# A nanobody against a DUF3846 domain-containing protein

The target, a DUF3846 domain-containing protein from the Bacillus cereus group: MVLMSDTINVLHLEVEKEFIEKEVAKTDLHTLVGGDLKANNLTDTIVLWSNLNAAVLDLRPNVALVSQGNIYEYVRGNIFFTSVDEESGAAKSISEEEIEWILSKYKMTLNVNDTIAKTLVLN

The starting binder, a 120-residue nanobody (VHH): QVQLQESGGGLVQAGGSLRLSCAASGSTGSIVRIDWDRQAPGKQRELVATIFPSGRTNYADSVKGRFTISRDNAKNTVYLQMNSLKPEDTAVYYCNAKAFRGPTDASDYWGQGTQVTVSS

Predicted complex (target, then binder):
């Protein structure tokens, strides 16, 4: 880590692992998912980042996103979460409150093609 | 990679109403917020209203209670309903989207503007 001012704190989740906080250089964020980044806005301030090419790469399911009792997306591969600056739209360090919100949405696991995925029940 | 097209401007008498539209196309899934701004001749650009992905909104004090920003997700279109218009509302109204351009960076995308003229 050469430039501390160019780092952000993220919540990271690898397939079949546990949530872990990490401080990562902004230029290295893509390594957390193994490629180009895809954004999923979970709230006005929380973004889930995943591999843009997850389907082509046939990455294993990691998280099922649930709204109103229905899974609307399976997010594949390793992921991380950031906040977003509402004024600029740029990603920024996830806060303790945002981490607590994410963890509060984790309700159960599912077996998806022999991979254990976590469910996040967003509403 | 986001294109914005405003419409709905025109000439209206004081006390009247107009509805502006901002149709978004391209990579609309990367949009973090959409703003309506306005600029009167010889004045600085002013933020008028904002809508976020959740539907949450913010307004400038000068328009609260008179203007309403809303969104139709099926049409990728944002609206500005302007009621009780005053001559002071005369300006070019711009739609602005902030959307992810790079991995964690955002860019502004602007429409061409639509003229609103309120006569007394």
């Amino acid at each position: 880590m050469v430039l501390m001012s160019d780092t952000i704190n993220v919540l990271h989740l690898e397939v079949e692992k546990e949530f872990i906080e990490k401080e990562v250089a902004k230029t290295d964020l893509h390594t957390l998912v193994g490629g180009d980044l895809k954004a999923n806005n979970l709230t006005d301030t929380i973004v889930l980042w995943s591999n843009l090419n997850a389907a082509v790469l046939d990455l294993r399911p990691n998280v099922a996103l649930v709204s109103q009792g229905n899974i609307y997306e399976y997010v594949r591969g390793n992921i991380f979460f950031t906040s977003v600056d509402e004024e600029s739209g740029a990603a920024k360090s996830i806060s303790e409150e945002e981490i607590e919100w994410i963890l509060s949405k984790y309700k159960m696991t599912l077996n998806v093609n022999d991979t254990i995925a976590k469910t996040l029940v967003l509403n | 990679q986001v294109q914005l097209q405003e419409s709905g401007g025109g000439l209206v008498q004081a006390g009247g109403s107009l509805r502006l539209s901002c149709a978004a196309s391209g990579s609309t899934g990367s949009i973090v917020r959409i703003d309506w701004d306005r600029q009167a001749p010889g004045k600085q650009r002013e933020l008028v209203a904002t809508i976020f992905p959740s539907g949450r909104t913010n307004y400038a004090d000068s328009v609260k209670g008179r203007f309403t920003i809303s969104r139709d997700n099926a049409k990728n279109t944002v609206y500005l309903q302007m009621n009780s218009l005053k001559p002071e509302d005369t300006a070019v109204y711009y739609c602005n989207a902030k959307a992810f351009r790079g991995p964690t960076d955002a860019s502004d995308y602007w429409g061409q503007g639509t003229q609103v003229t309120v006569s007394s």

The site combined a strand surface, including target residues L37, A39, V47, W49 and V84, with loops bearing the acidic D44, E86 and E87. In the starting design, the binder's CDR2 met D44 and E86, CDR1 reached V84, E86 and G89, and CDR3 lay across the strands and the segment from E87 to A91. Residues are numbered sequentially along each chain, not by an antibody scheme.

Nothing was measured in a laboratory: every structure was computed, and every outcome was judged from the modelled interface. Each trial made one or two substitutions in the running best, initially the starting design, and was compared with it.

## CDR2 and the neighboring loops

Trial 1 made the CDR2 substitution P53R, and predicted binding was greatly reduced. The proline had only grazed target N41 and D44, yet the variant could not be placed reliably on the target. An arginine might seem a natural partner for D44, but proline also restricts the backbone. Its value may have lain in shaping the loop that presented binder residues F52, S54 and R56.

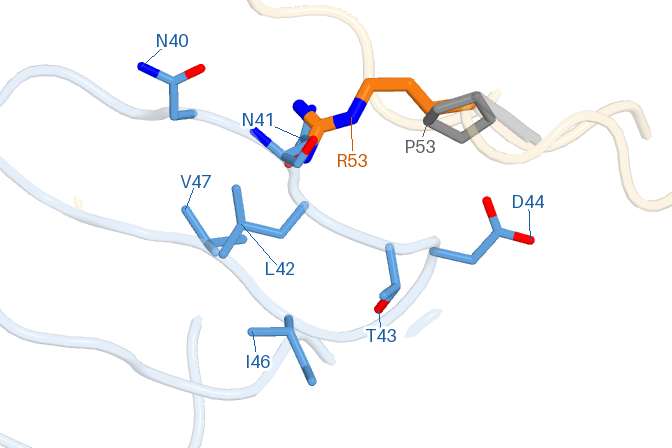
P53R, with the variant laid onto the earlier design's pose, showing the old side chain in gray, the new one in orange and target residues including N41, T43 and D44 in blue. The close-ups each come from a single predicted structure, whose polar contacts are dashed; the text follows the consensus of the predictions, so the two can differ.

With G29F in CDR1, trial 2 left predicted binding essentially unchanged. The glycine had brushed target N41, whereas the phenylalanine found no consistent partner. Next door, binder S30 came to rest against target A39 and hydrogen-bonded to its backbone, without a net benefit. A large hydrophobic group presumably offered little where it had no surface to cover, and the substitution was not kept.

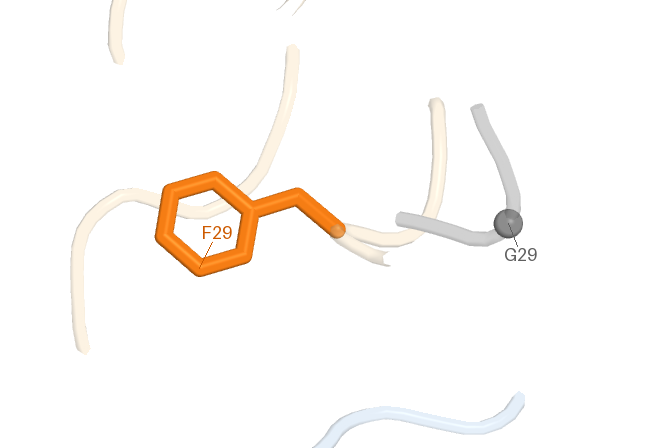
G29F, with the old binder laid onto the new pose and no target residue close enough to be drawn.

Trial 3 introduced F52K in CDR2, and predicted affinity decreased sharply. The phenylalanine had lain against target D44 and E86; with lysine, the binder's position became uncertain. A positive charge complements two acids in principle, but acidic side chains also have nonpolar carbons that a ring can cover. The flexible lysine was probably a poor replacement for that broad, rigid surface.

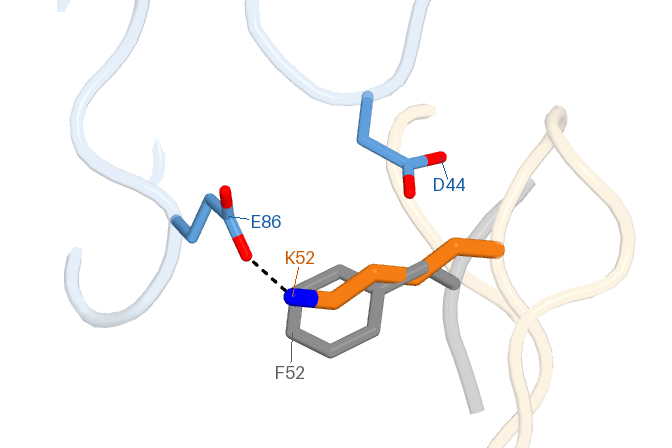
F52K beside target D44 and E86.

Trial 4 combined P53H in CDR2 with K98Y in CDR3, and predicted binding was much reduced. The substitutions removed a proline lightly touching target N41 and D44 and a lysine resting against target E87 and S88. No dependable model of the complex emerged. Altered loop shape and the loss of a positive charge near E87 were both plausible causes, and the trial could not separate them.

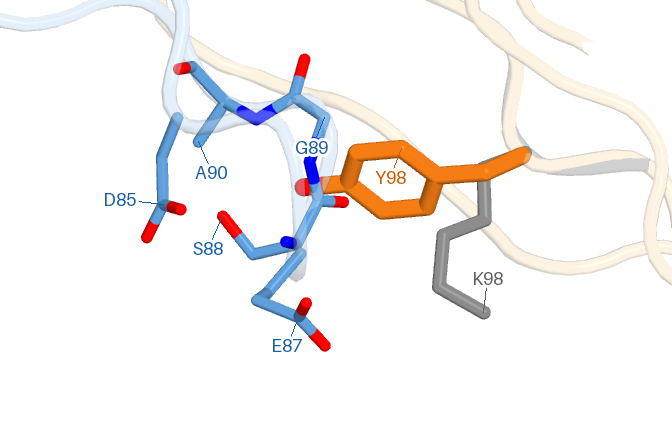
K98Y, with the variant laid onto the earlier design's pose, near target D85, E87, S88, G89 and A90.

In trial 5, F52L decreased predicted affinity, though less severely than lysine had. Leucine preserved the hydrophobic character of the residue that had covered target D44 and E86, but the binding mode was again unresolved. Hydrophobicity alone therefore seemed insufficient, and the size or flatness of the ring probably mattered too.

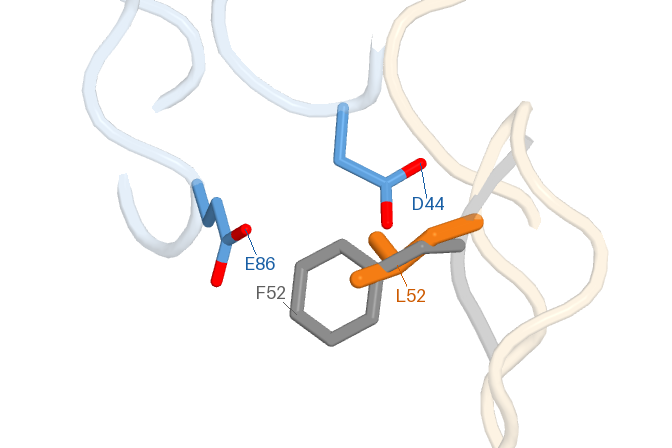
F52L beside target D44 and E86.

Trial 6 paired F52N with S54D in CDR2, and the predicted loss of affinity was large. Binder F52 had contacted target D44 and E86, while S54 had hydrogen-bonded to D44 through both backbone and side chain. The variant had no trustworthy placement. Asparagine gave up the ring, and aspartate replaced a hydrogen-bond donor with a charge likely to repel D44, so either could have been responsible. The starting design remained the running best.

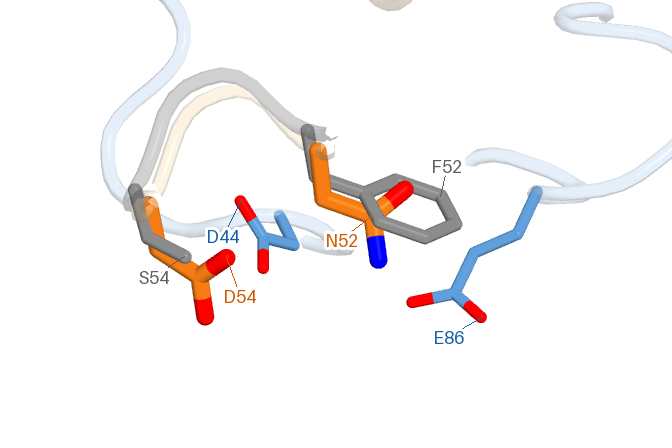
F52N and S54D, with the variant laid onto the earlier design's pose, near target D44 and E86.

## CDR3 and the strand surface

Trial 7 made the CDR3 substitution T104V, and predicted binding was improved. The threonine had rested against target A91 alone. Valine kept that contact, reached target K26, L29 and W49, and formed a backbone-to-backbone hydrogen bond with A91. The two side chains are nearly the same shape, with valine carrying a methyl where threonine has a hydroxyl. Removing the polar group probably let the residue settle among the leucine, the tryptophan and the hydrocarbon part of the lysine. This variant became the running best.

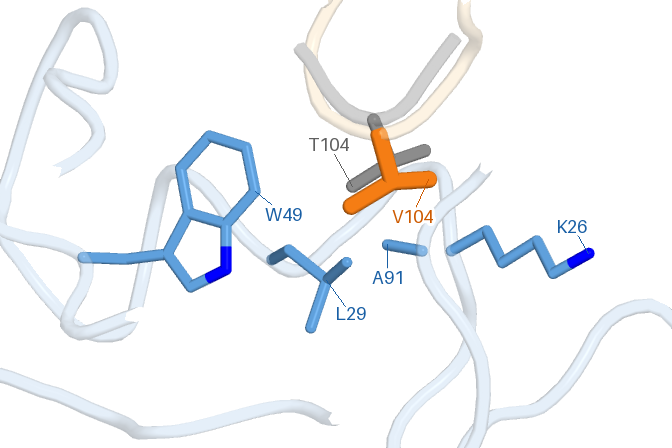
T104V among target K26, L29, W49 and A91.

Trial 8 brought together N58D in CDR2 and P103S in CDR3, and predicted affinity increased greatly. Position 58 had no persistent contact with the target before or after. The proline at 103 had by then been only skimming target L37 and W49, and the serine kept just the light touch on W49.

The other changes lay elsewhere. Binder S30 gained contact with target A39 and a hydrogen bond to its backbone, and binder V32 met target E86. Meanwhile, target A91 lost its contact with binder F100 and its backbone hydrogen bond with V104. A more flexible CDR3 may have let the binder reseat itself, but the contacts did not explain so large a gain, and neither substitution was tested alone. Both were carried forward in the new running best.

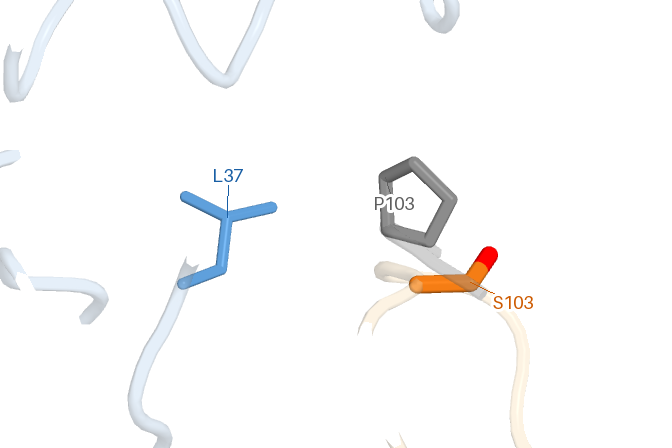
P103S near target L37.

Predicted binding was reduced in trial 9, which made the CDR3 substitution K98R. The lysine had lain along target E87 and S88. Arginine preserved those contacts and the positive charge, extended to G89 and added a hydrogen bond to the backbone of E87. The contacts thus gave no evident reason for the decline. The bulkier guanidinium may have suited this turn less well, and lysine was retained.

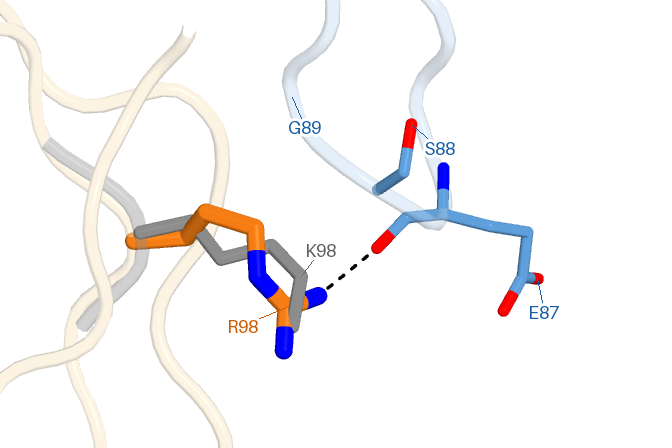
K98R against target E87, S88 and G89.

Trial 10 tested F100I in CDR3, and predicted affinity fell steeply. The phenylalanine had spanned a hydrophobic patch formed by target A39, V47, W49 and V84. Isoleucine kept W49 and touched A91 but lost the rest. The effect spread to CDR1, where binder S30 parted from target A39 and binder V32 from target E86. The shorter, branched side chain apparently could not fill the patch, and the ring may also have helped position the neighboring loop.

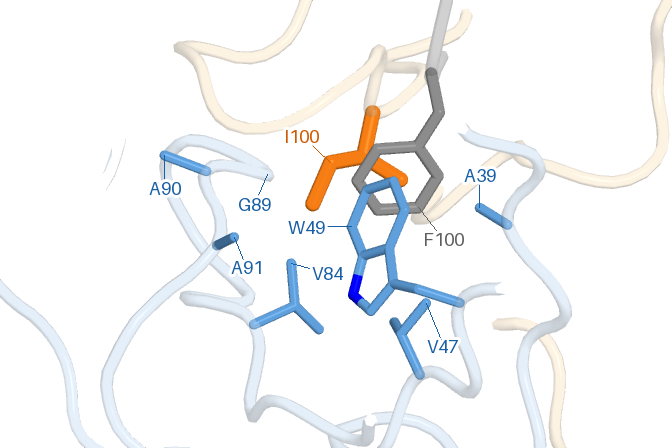
F100I with target residues including A39, V47, W49, V84 and A91.

## Across the three binding loops

Trial 11 joined V32I in CDR1 to F52R in CDR2, and predicted binding was reduced. The valine had sat against target E86 and G89, whereas the larger isoleucine made only glancing contacts with N41, V84, D85 and G89. Arginine stayed against target D44 and formed a salt bridge with E86, but binder S30 lost its hold on target A39. The new ion pair did not make up for the other changes. Blame could not be divided between the substitutions, although the result agreed with the earlier preference for phenylalanine at 52.

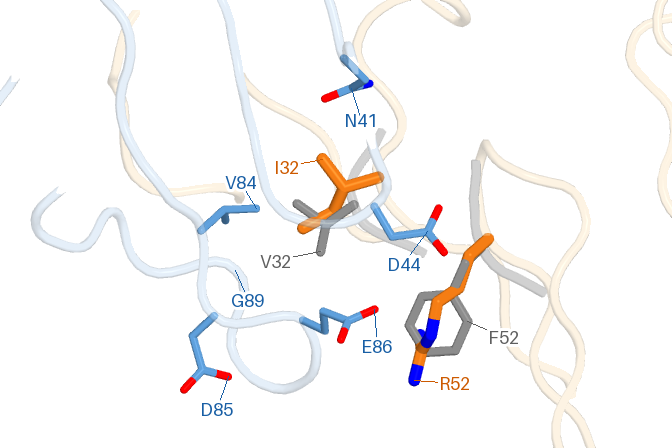
V32I and F52R with target N41, D44, V84, D85, E86 and G89.

In trial 12, P53A in CDR2 and F100H in CDR3 together produced a large decrease in predicted affinity. Alanine maintained the contact that proline had by then established with target N41. Histidine kept target A39 and W49 and hydrogen-bonded to the backbone of G89, but no longer reached V47 or V84.

Further hydrogen bonds appeared, from binder R33, G102 and V104 to the backbones of target E87, L37 and A91, respectively. However, binder S30 again left target A39, and V32 left E86. A smaller, polar ring probably suited the hydrophobic patch poorly, though loss of the proline may also have contributed. As with K98R, added hydrogen bonds did not ensure a more favorable prediction.

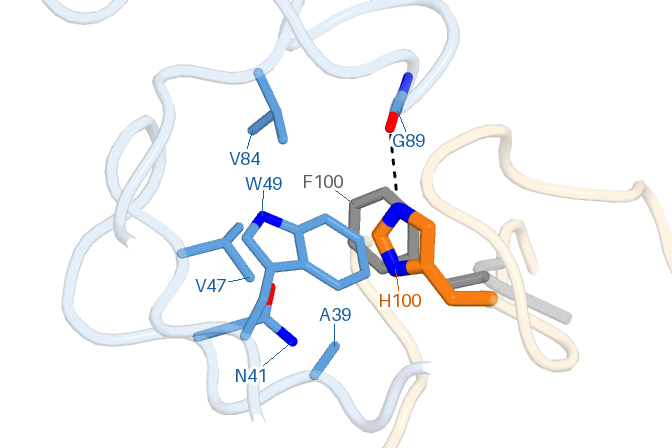
F100H with target A39, N41, V47, W49, V84 and G89.

Trial 13 made the CDR2 substitution R56Y, and predicted binding was strongly reduced. The arginine had formed salt bridges with target D44 and E86, and with tyrosine the complex could no longer be modelled with confidence. Tyrosine can donate a hydrogen bond but cannot offset the charge of neighboring carboxylates. The same acids thus appeared to call for an aromatic ring at binder position 52 and a cation at 56.

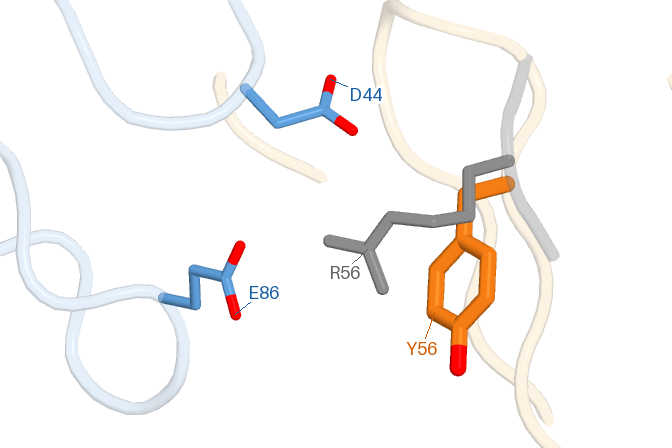
R56Y beside target D44 and E86.

Trial 14 applied P53R to the running best from trial 8, and predicted affinity again decreased greatly. This time the contacts could be read. Arginine lay against target N41, as proline had, and hydrogen-bonded to its backbone. Binder G29 gained a backbone hydrogen bond to N41, and binder F52 reached target E87. In exchange, binder R33 moved its hydrogen bond from the backbone of E86 to that of E87, and S30 lost target A39. These shifts suggested a binder sitting differently on the site, consistent with a structural role for the proline.

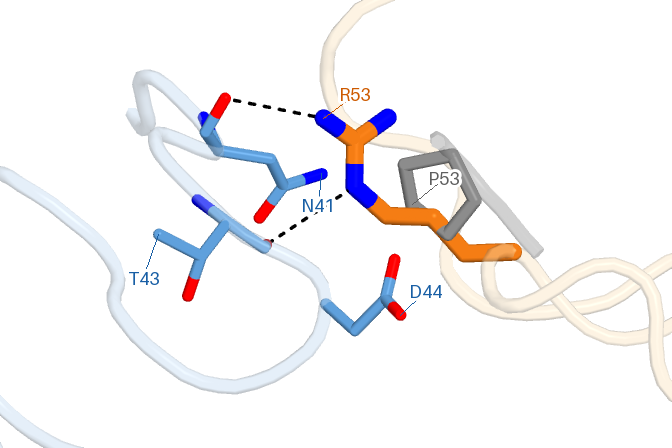
P53R near target N41, T43 and D44.

With T28I in CDR1, trial 15 increased predicted affinity. Neither threonine nor isoleucine made lasting contact with the target, and the only addition was binder P53 settling against target D44. The effect was presumably indirect, perhaps through the conformation of CDR1, but the contacts did not establish a cause. The substitution was kept.

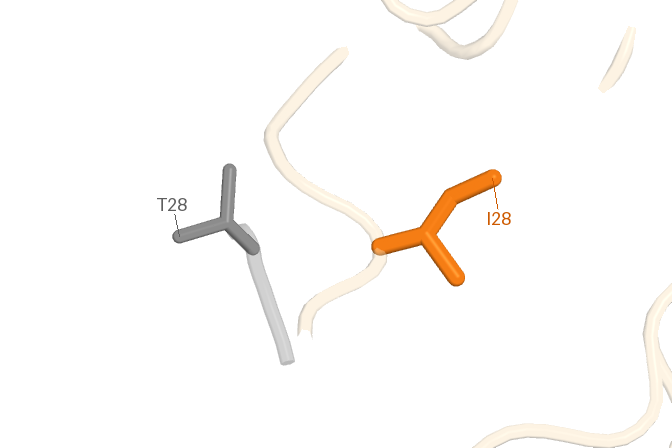
T28I, with no target residue close enough to be drawn.

## The interface as a whole

The best design overall carried T28I, N58D, P103S and T104V: QVQLQESGGGLVQAGGSLRLSCAASGSIGSIVRIDWDRQAPGKQRELVATIFPSGRTDYADSVKGRFTISRDNAKNTVYLQMNSLKPEDTAVYYCNAKAFRGSVDASDYWGQGTQVTVSS

Its predicted binding was greatly improved over the start, and its interface was modelled with confidence. Of the substituted residues, only V104 had substantial contact with the target, lying against L29, W49, F80 and A91. Unchanged binder residues supplied the rest, including salt bridges from R33 to target E87 and from D105 to target K26, and backbone hydrogen bonds from I31 to target N41 and from A106 to target G89.

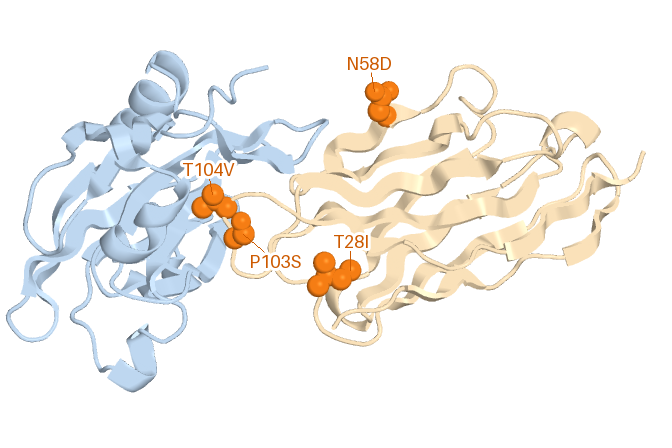
The whole final complex, with the target in pale blue, the binder in pale orange and side chains that differ from the start as orange spheres.

On the nonpolar surface around target W49, the predictions favored phenylalanine at binder position 100, large enough to span A39, V47 and V84, and a compact hydrophobic valine at 104. At target D44 and E86, they favored an aromatic F52 and a positive R56, with P53 probably shaping the loop and S54, never varied alone, donating hydrogen bonds. Beside target E87 and S88, lysine was preferred to arginine at 98. I28 and the pairing of D58 with S103 were also favored, for reasons that remained unclear.

The predictions argued against replacing the rings at 52 and 100, giving up the proline at 53 or removing the charge at 56. They also cautioned against adding cations simply because the site was acidic: new salt bridges and hydrogen bonds did not rescue variants that disturbed the existing fit.